Side-chain replacements in a nanobody against NrdI

The target was NrdI, the class Ib ribonucleoside-diphosphate reductase assembly flavoprotein from Staphylococcaceae, with this sequence: MNTGGIIEDVKSSNTKVKDNLSLVYYSRTGKTERFIEKVTEVFDIPTSSINEYQSGKYILITPTYNFGEVPVEINEFLVNHNENMVAVMSAGNKNWGQNFAKSGETLSKKYNVDLIGKIEMMGTQSDIEKLVNYIKQME

The starting nanobody, numbered sequentially along its chain, was: EVQLQASGGGLVQAGGSLRLSCAASRSVSDFLRSGWYRQAPGKQRELVASILKLGYTYYPDSVKGRFAISRDNAENTVYLQMNSLKPEDTAVYYCNTQEGLSKSFWGQGTQVTVSS

The two are predicted to dock like this:
Amino acid sequence: MNTGGIIEDVKSSNTKVKDNLSLVYYSRTGKTERFIEKVTEVFDIPTSSINEYQSGKYILITPTYNFGEVPVEINEFLVNHNENMVAVMSAGNKNWGQNFAKSGETLSKKYNVDLIGKIEMMGTQSDIEKLVNYIKQME
Amino acid sequence: EVQLQASGGGLVQAGGSLRLSCAASRSVSDFLRSGWYRQAPGKQRELVASILKLGYTYYPDSVKGRFAISRDNAENTVYLQMNSLKPEDTAVYYCNTQEGLSKSFWGQGTQVTVSS
Repeated sequence: MNTGGIIEDVKSSNTKVKDNLSLVYYSRTGKTERFIEKVTEVFDIPTSSINEYQSGKYILITPTYNFGEVPVEINEFLVNHNENMVAVMSAGNKNWGQNFAKSGETLSKKYNVDLIGKIEMMGTQSDIEKLVNYIKQME
Repeated sequence: EVQLQASGGGLVQAGGSLRLSCAASRSVSDFLRSGWYRQAPGKQRELVASILKLGYTYYPDSVKGRFAISRDNAENTVYLQMNSLKPEDTAVYYCNTQEGLSKSFWGQGTQVTVSS
């Protein structure tokens, strides 16, 4: 057992994966942005819109439009930035049935990344917990 | 530091099956992704299966339907089940894991030889 070096674990409950990980989002109506705000109230992580993104690994938070489609803006963003996408979480409206939040399924399959979950509207506490737990497990 | 130990290779006749194992020195549930690659002489190393943190899997068309990747979190092991093996599956097989955002680890190769 190599426990001697543990004393130098200066409260290193490094629960946040801050080195080069951020949330990147797009929000046309503000609902996805509100979800991001809810997350940052309980978890310290950098965030940016697709228009503010510069570099680094990220989790994509995207809405779903047009009966299950990936927003055009997200598709355009990913042409040059998909290599840094670690995972995706997508939002939608359950009234769309099987098209509910389908943009995340499409992106997960296309880019071979985890779909962390599907968010109804602005998201629930359970949606926040799924995202935070996923991030914490990447330490 | 993650150490990976690949095993399960060998000689098998066409149509046969093998199961490769990749034992990890740390919990496999913490890996962002794990995968199996293969390299035949004179060819580039190619991905043949991957499994992501949440269990999503990917296979190229050349092995889809014949190969299956899985993991056992209690045994810290990632498996590749290879069925309906063909001579063109002959290669050295390597396992790979990604821990966190940037650290990637490779096992030593295990030879799979499929005879006609």

All structures and effects described here came from computation, and none was measured in an experiment.

The first variant combined L32Y in the nanobody's first binding loop, CDR1, with L52V in CDR2, and predicted binding was essentially unchanged. One leucine became a larger aromatic residue and the other a shorter branched one. Neither this variant nor the starting nanobody could be placed reliably on the target, so there were no contacts to interpret. The start remained the parent sequence, the best design so far and the basis for the next variant.

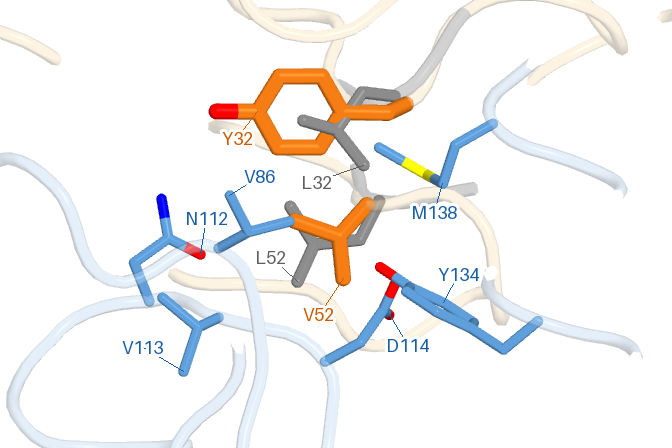
L32Y/L52V is overlaid near target V86, D114 and M138, with old side chains gray, new ones orange and target residues blue. Dashes in these pictures mark polar contacts in a single prediction; the text goes by what most predictions agree on, which may be fewer bonds.

L54T, in CDR2, was predicted to weaken binding. It traded a hydrophobic side chain for a smaller, more polar one, but with the binding orientation still uncertain, the loss could not be traced to a contact.

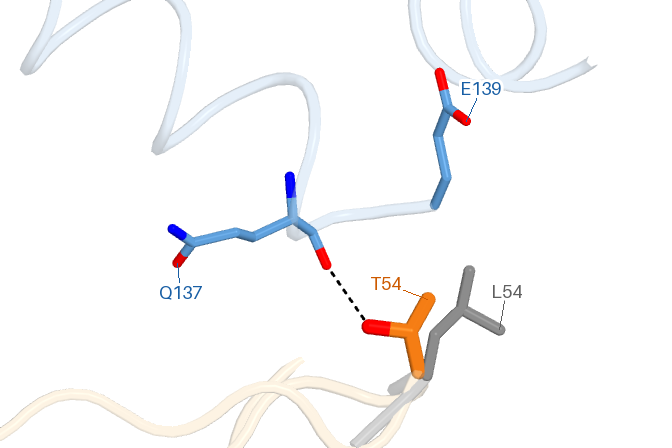
L54T is shown with target Q137 and E139, the parent laid onto the variant's pose.

The CDR2 pair S50W/G55D was computed to be unfavorable. It introduced a bulky ring and put a negative charge in place of a flexible glycine. Either might have been responsible, and no dependable model of the complex emerged.

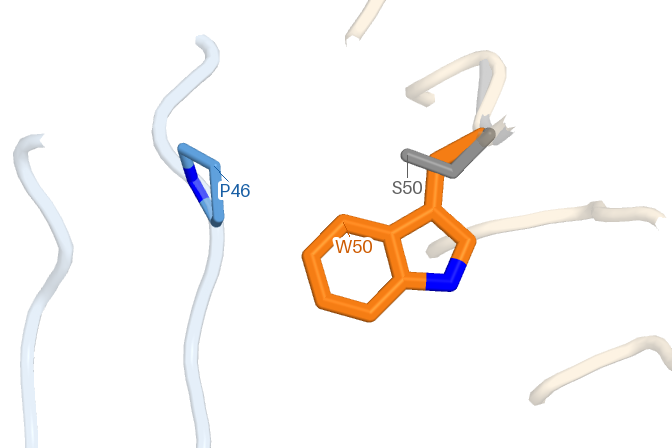
S50W appears with target P46, the parent laid onto the variant's pose.

With K53R, also in CDR2, predicted binding was reduced. Arginine kept the positive charge in a broader group, but the nanobody's placement remained unresolved and offered no explanation.

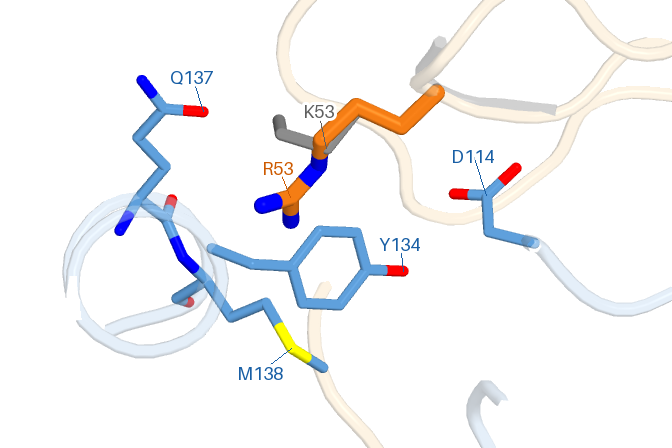
An overlay shows K53R among target D114, Y134, Q137 and M138.

The variant L52M/L54F was predicted to bind more weakly. Both CDR2 positions stayed hydrophobic, one becoming more flexible and the other aromatic. Again there were no trustworthy contacts, and the starting nanobody remained the parent sequence.

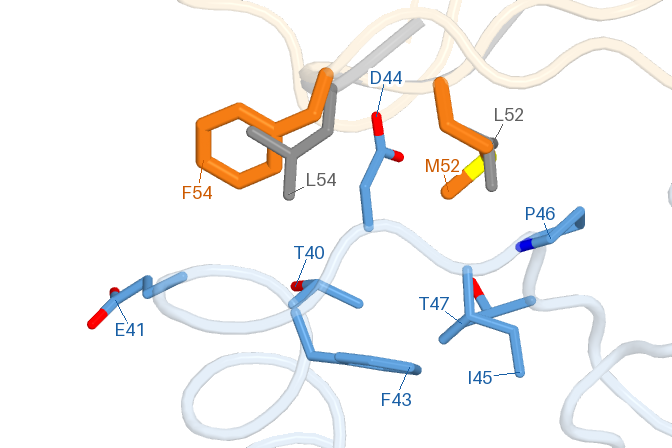
An overlay shows L52M/L54F with target residues including F43, D44, I45 and P46.

Next came S29R/D30A in CDR1, which was predicted to improve binding. The nanobody now had a credible position on the target, although neither new residue made a consistent contact there. Adding an arginine and removing an aspartate made the loop more positive, which may have suited the nearby acidic end of the target chain. The contacts themselves did not explain the gain, and neither replacement was tested alone. Both entered the parent sequence.

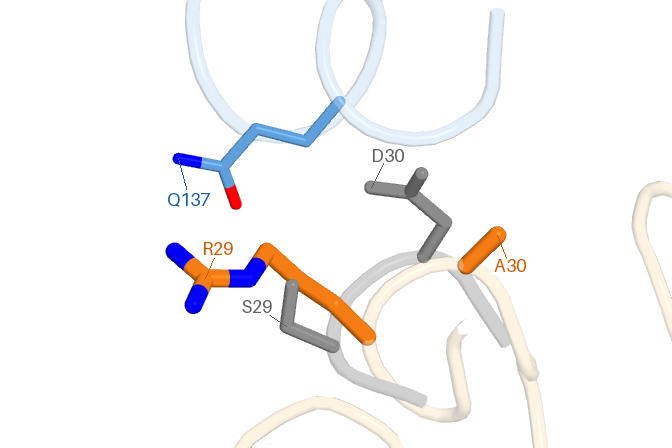
S29R/D30A is shown with target Q137.

R33Y, in CDR1, was predicted to impair binding severely. In the parent sequence, R33 formed a hydrogen bond to the backbone of target N112, in a loop. With tyrosine, the complex could no longer be modelled with confidence. A rigid ring probably could not reproduce the reach and hydrogen bonding of the long, flexible arginine.

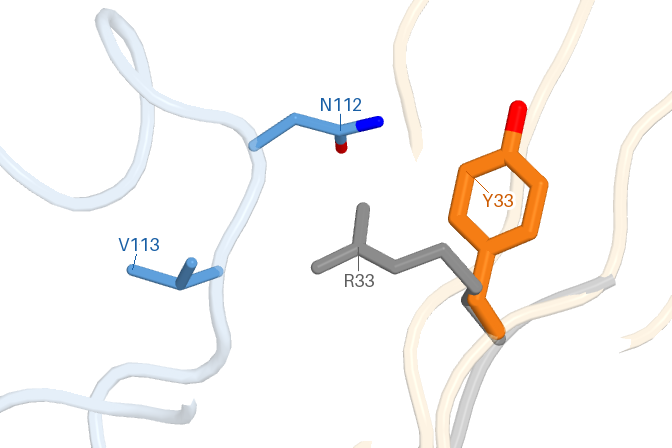
An overlay shows R33Y beside target N112 and V113.

In CDR3, Q98K/K103T was computed to be strongly unfavorable. The pair moved a positive charge along the loop, and the nanobody lost its defined placement. Neither original residue had touched the target consistently, so direct contacts did not account for this. An effect on the loop's shape was one possibility.

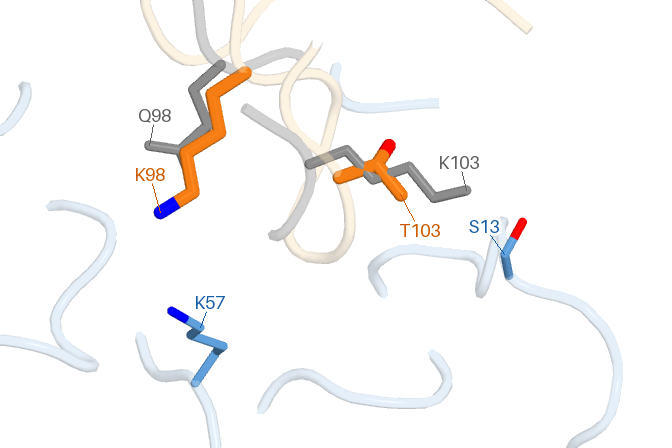
Q98K/K103T is shown with target S13 and K57.

For L52Y/L101N, spanning CDR2 and CDR3, predicted binding was greatly reduced. Nanobody L52 had rested against target N112, V113 and D114, while L101 had lain against target N20, L21 and M138. The variant had no reliable binding orientation. Tyrosine may have crowded the first site, and polar asparagine may have been a poor partner for the largely hydrophobic second, but the two effects could not be separated.

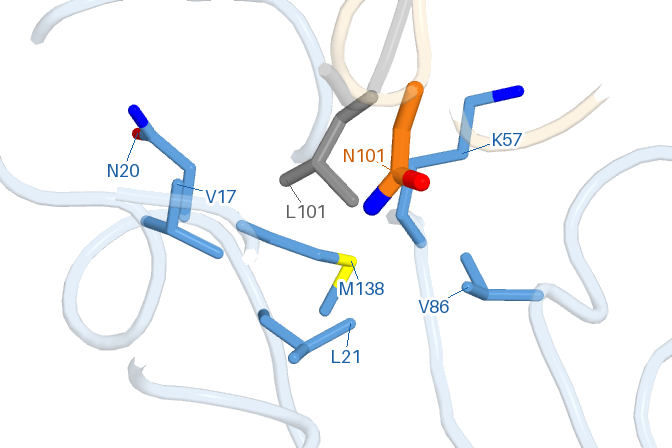
An overlay shows L101N near target N20, L21, V86 and M138.

The CDR2 replacement K53Y was predicted to strengthen binding. Like lysine, tyrosine lay against Y134, Q137 and M138 on the target's last helix and made a backbone hydrogen bond to target D114. Lysine's hydrogen bond to the backbone of target Q137 gave way to one between tyrosine and that glutamine. Elsewhere, nanobody L32 gained contact with target M138, and nanobody Y58 with target N112. A broad aromatic face probably covered the helix better than a charged chain and helped its neighbors settle. K53Y joined the parent sequence.

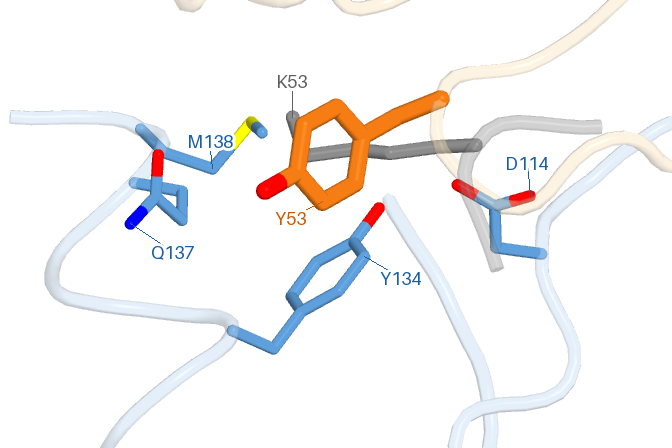
K53Y is shown with target D114, Y134, Q137 and M138.

L101P, in CDR3, was predicted to weaken binding sharply. In this parent, the leucine touched target D19, L21, V86 and M138, whereas with proline no convincing complex was found. Proline has less reach and constrains the backbone, so it probably withdrew from this mostly hydrophobic patch, distorted the loop, or both.

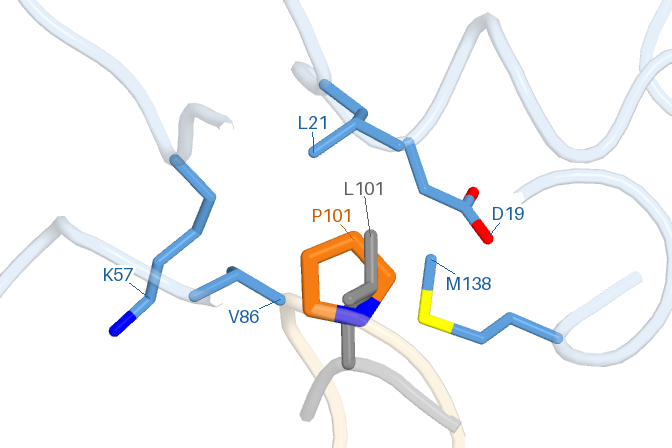
L101P appears among target D19, L21, V86 and M138.

The variant L54I/S102R was predicted to bind much more weakly. In CDR2, isoleucine preserved leucine's backbone hydrogen bond to target D114 and its contacts with target D114, I116 and Y134. In CDR3, S102 had lacked a persistent contact, and arginine only grazed target E139. These small differences did not explain so large a loss, nor show which replacement caused it.

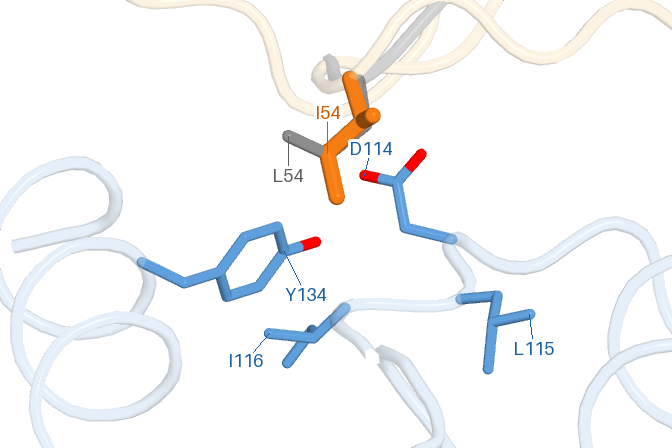
L54I is shown with target D114, L115, I116 and Y134.

With L54I/L101F, predicted binding stayed about the same. Nanobody I54 retained the backbone hydrogen bond and lay against target D114 and Y134, but no longer reached target I116. Phenylalanine at 101 kept the contacts with target L21, V86 and M138, exchanged target D19 for Y134, and added a backbone hydrogen bond to target K57. A loss at one site may have offset a gain at the other. The parent sequence was retained.

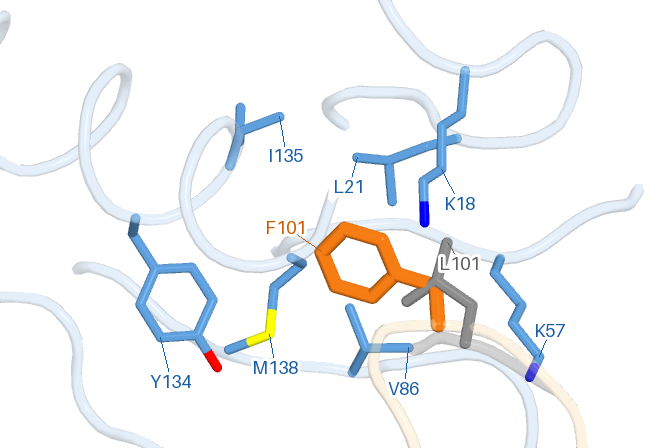
L101F, from the double variant, appears with target L21, K57, V86, Y134 and M138.

L101F alone was computed to be favorable. The nanobody shifted on the target, and the ring sat against target L21, V86 and M138 without leucine's contact to target D19. A larger hydrophobic side chain apparently filled this patch better. The comparison with the preceding variant also suggested that L54I had cancelled the benefit, perhaps because branching next to the backbone fitted less well there. L101F was carried forward, and position 54 remained leucine.

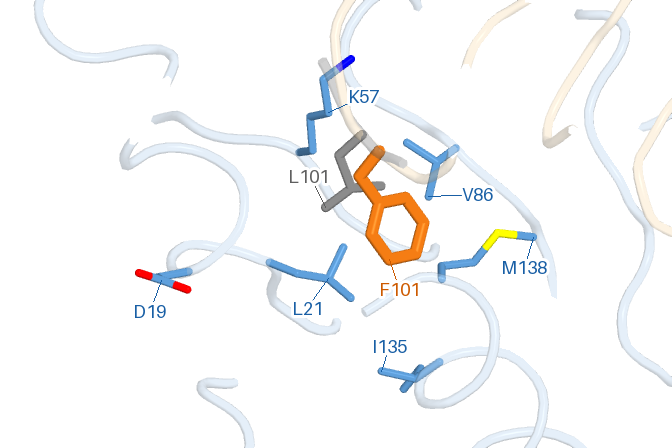
L101F is shown with target D19, L21, V86, I135 and M138.

Back in CDR2, Y53R was predicted to impair binding. Arginine still lay along target Y134, Q137 and M138 and hydrogen bonded to Q137, but the backbone hydrogen bond to target D114 disappeared. That loss may have contributed, although lysine had made the same bond and had also fared worse than tyrosine. Together, the variants suggested that this site preferred an aromatic ring to a flexible, positively charged chain.

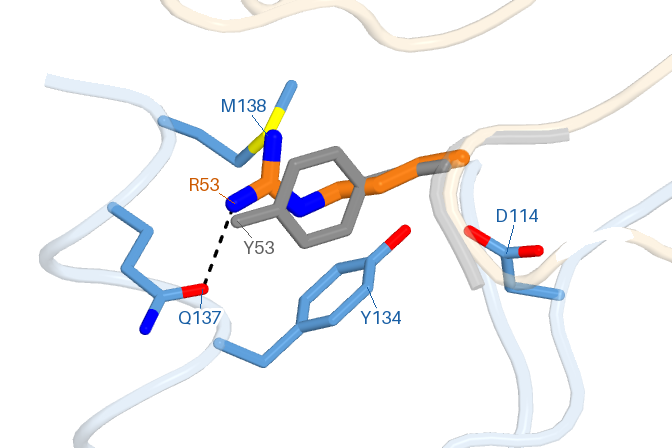
Y53R appears with target D114, Y134, Q137 and M138.

With L52T, in CDR2, the nanobody was predicted to bind more tightly. Leucine had spread across target N112, V113 and D114. Threonine rested only on V113 but formed a hydrogen bond to D114, while nanobody S50 lost its hydrogen bond to target N112. The trade plausibly paid because threonine offered a hydroxyl to the aspartate and a methyl group to the valine. L52T became part of the parent sequence.

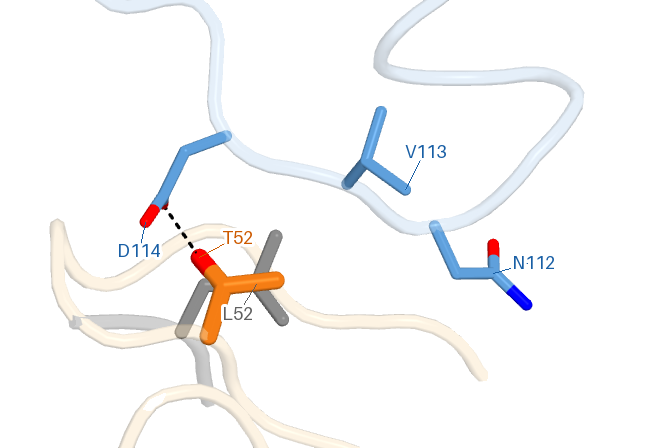
L52T is shown beside target N112, V113 and D114.

At the same position, T52S was computed to be unfavorable. Serine kept the hydrogen bond to target D114 but lost the contact with target V113. Since serine lacks only threonine's methyl group, this suggested that the small nonpolar contact mattered alongside the hydrogen bond. Threonine stayed.

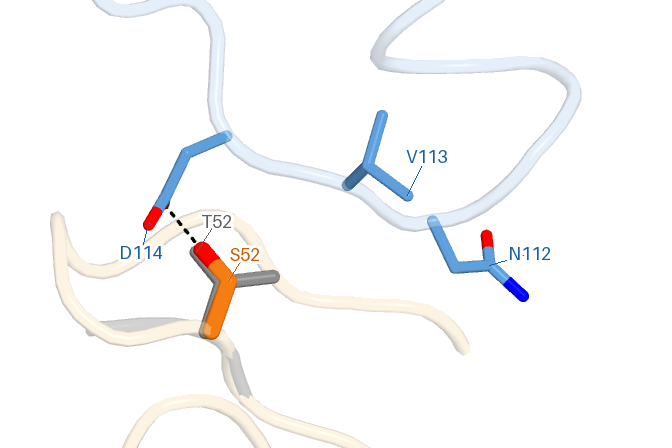
T52S is shown beside target N112, V113 and D114.

The best design overall carried S29R/D30A/L52T/K53Y/L101F. It was predicted to bind far more tightly than the start, through a confidently modelled interface, and its sequence was: EVQLQASGGGLVQAGGSLRLSCAASRSVRAFLRSGWYRQAPGKQRELVASITYLGYTYYPDSVKGRFAISRDNAENTVYLQMNSLKPEDTAVYYCNTQEGFSKSFWGQGTQVTVSS

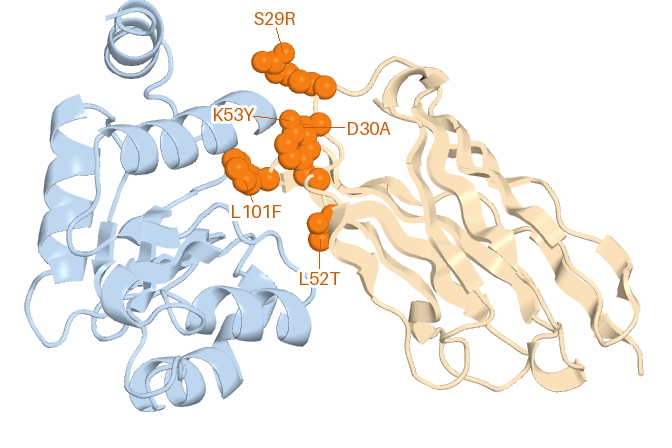
The whole final complex shows the target in pale blue and the nanobody in pale orange, with side chains that differ from the start as orange spheres.

What the predictions favored was a binder that met the target loop from N112 to L115 with hydrogen bonds and close-fitting side chains. Nanobody R33 reached the backbone of target N112. Position 52 did best with threonine, which could both touch target V113 and bond to target D114. Position 54 favored leucine, lying against target D114 and Y134 while its backbone bonded to D114. Nanobody Y56 and Y58 also rested on this loop, though neither was varied.

On the target's last helix and the hydrophobic patch beside it, the predictions favored aromatic rings. Nanobody Y53 covered target Y134, Q137 and M138, and its earlier hydrogen bonds were not evident in the final model, which pointed to packing as its main contribution. Nanobody F101 ended up against target L21, V86, Y134, I135 and M138. CDR1 completed the surface, with L32 on target V86 and M138, A30 on target M138, and R29 bonded to the backbone of target E139.

The predictions argued against tyrosine at nanobody position 33, serine in place of threonine at 52, a positive charge at 53, proline at 101, and probably threonine or isoleucine at 54. Q98K/K103T, L52Y/L101N and L54I/S102R were strongly disfavored as pairs, with the share of each replacement unresolved. Overall, the computed preference was for well-placed hydrogen bond donors along the target's loop and broad aromatic side chains around its M138.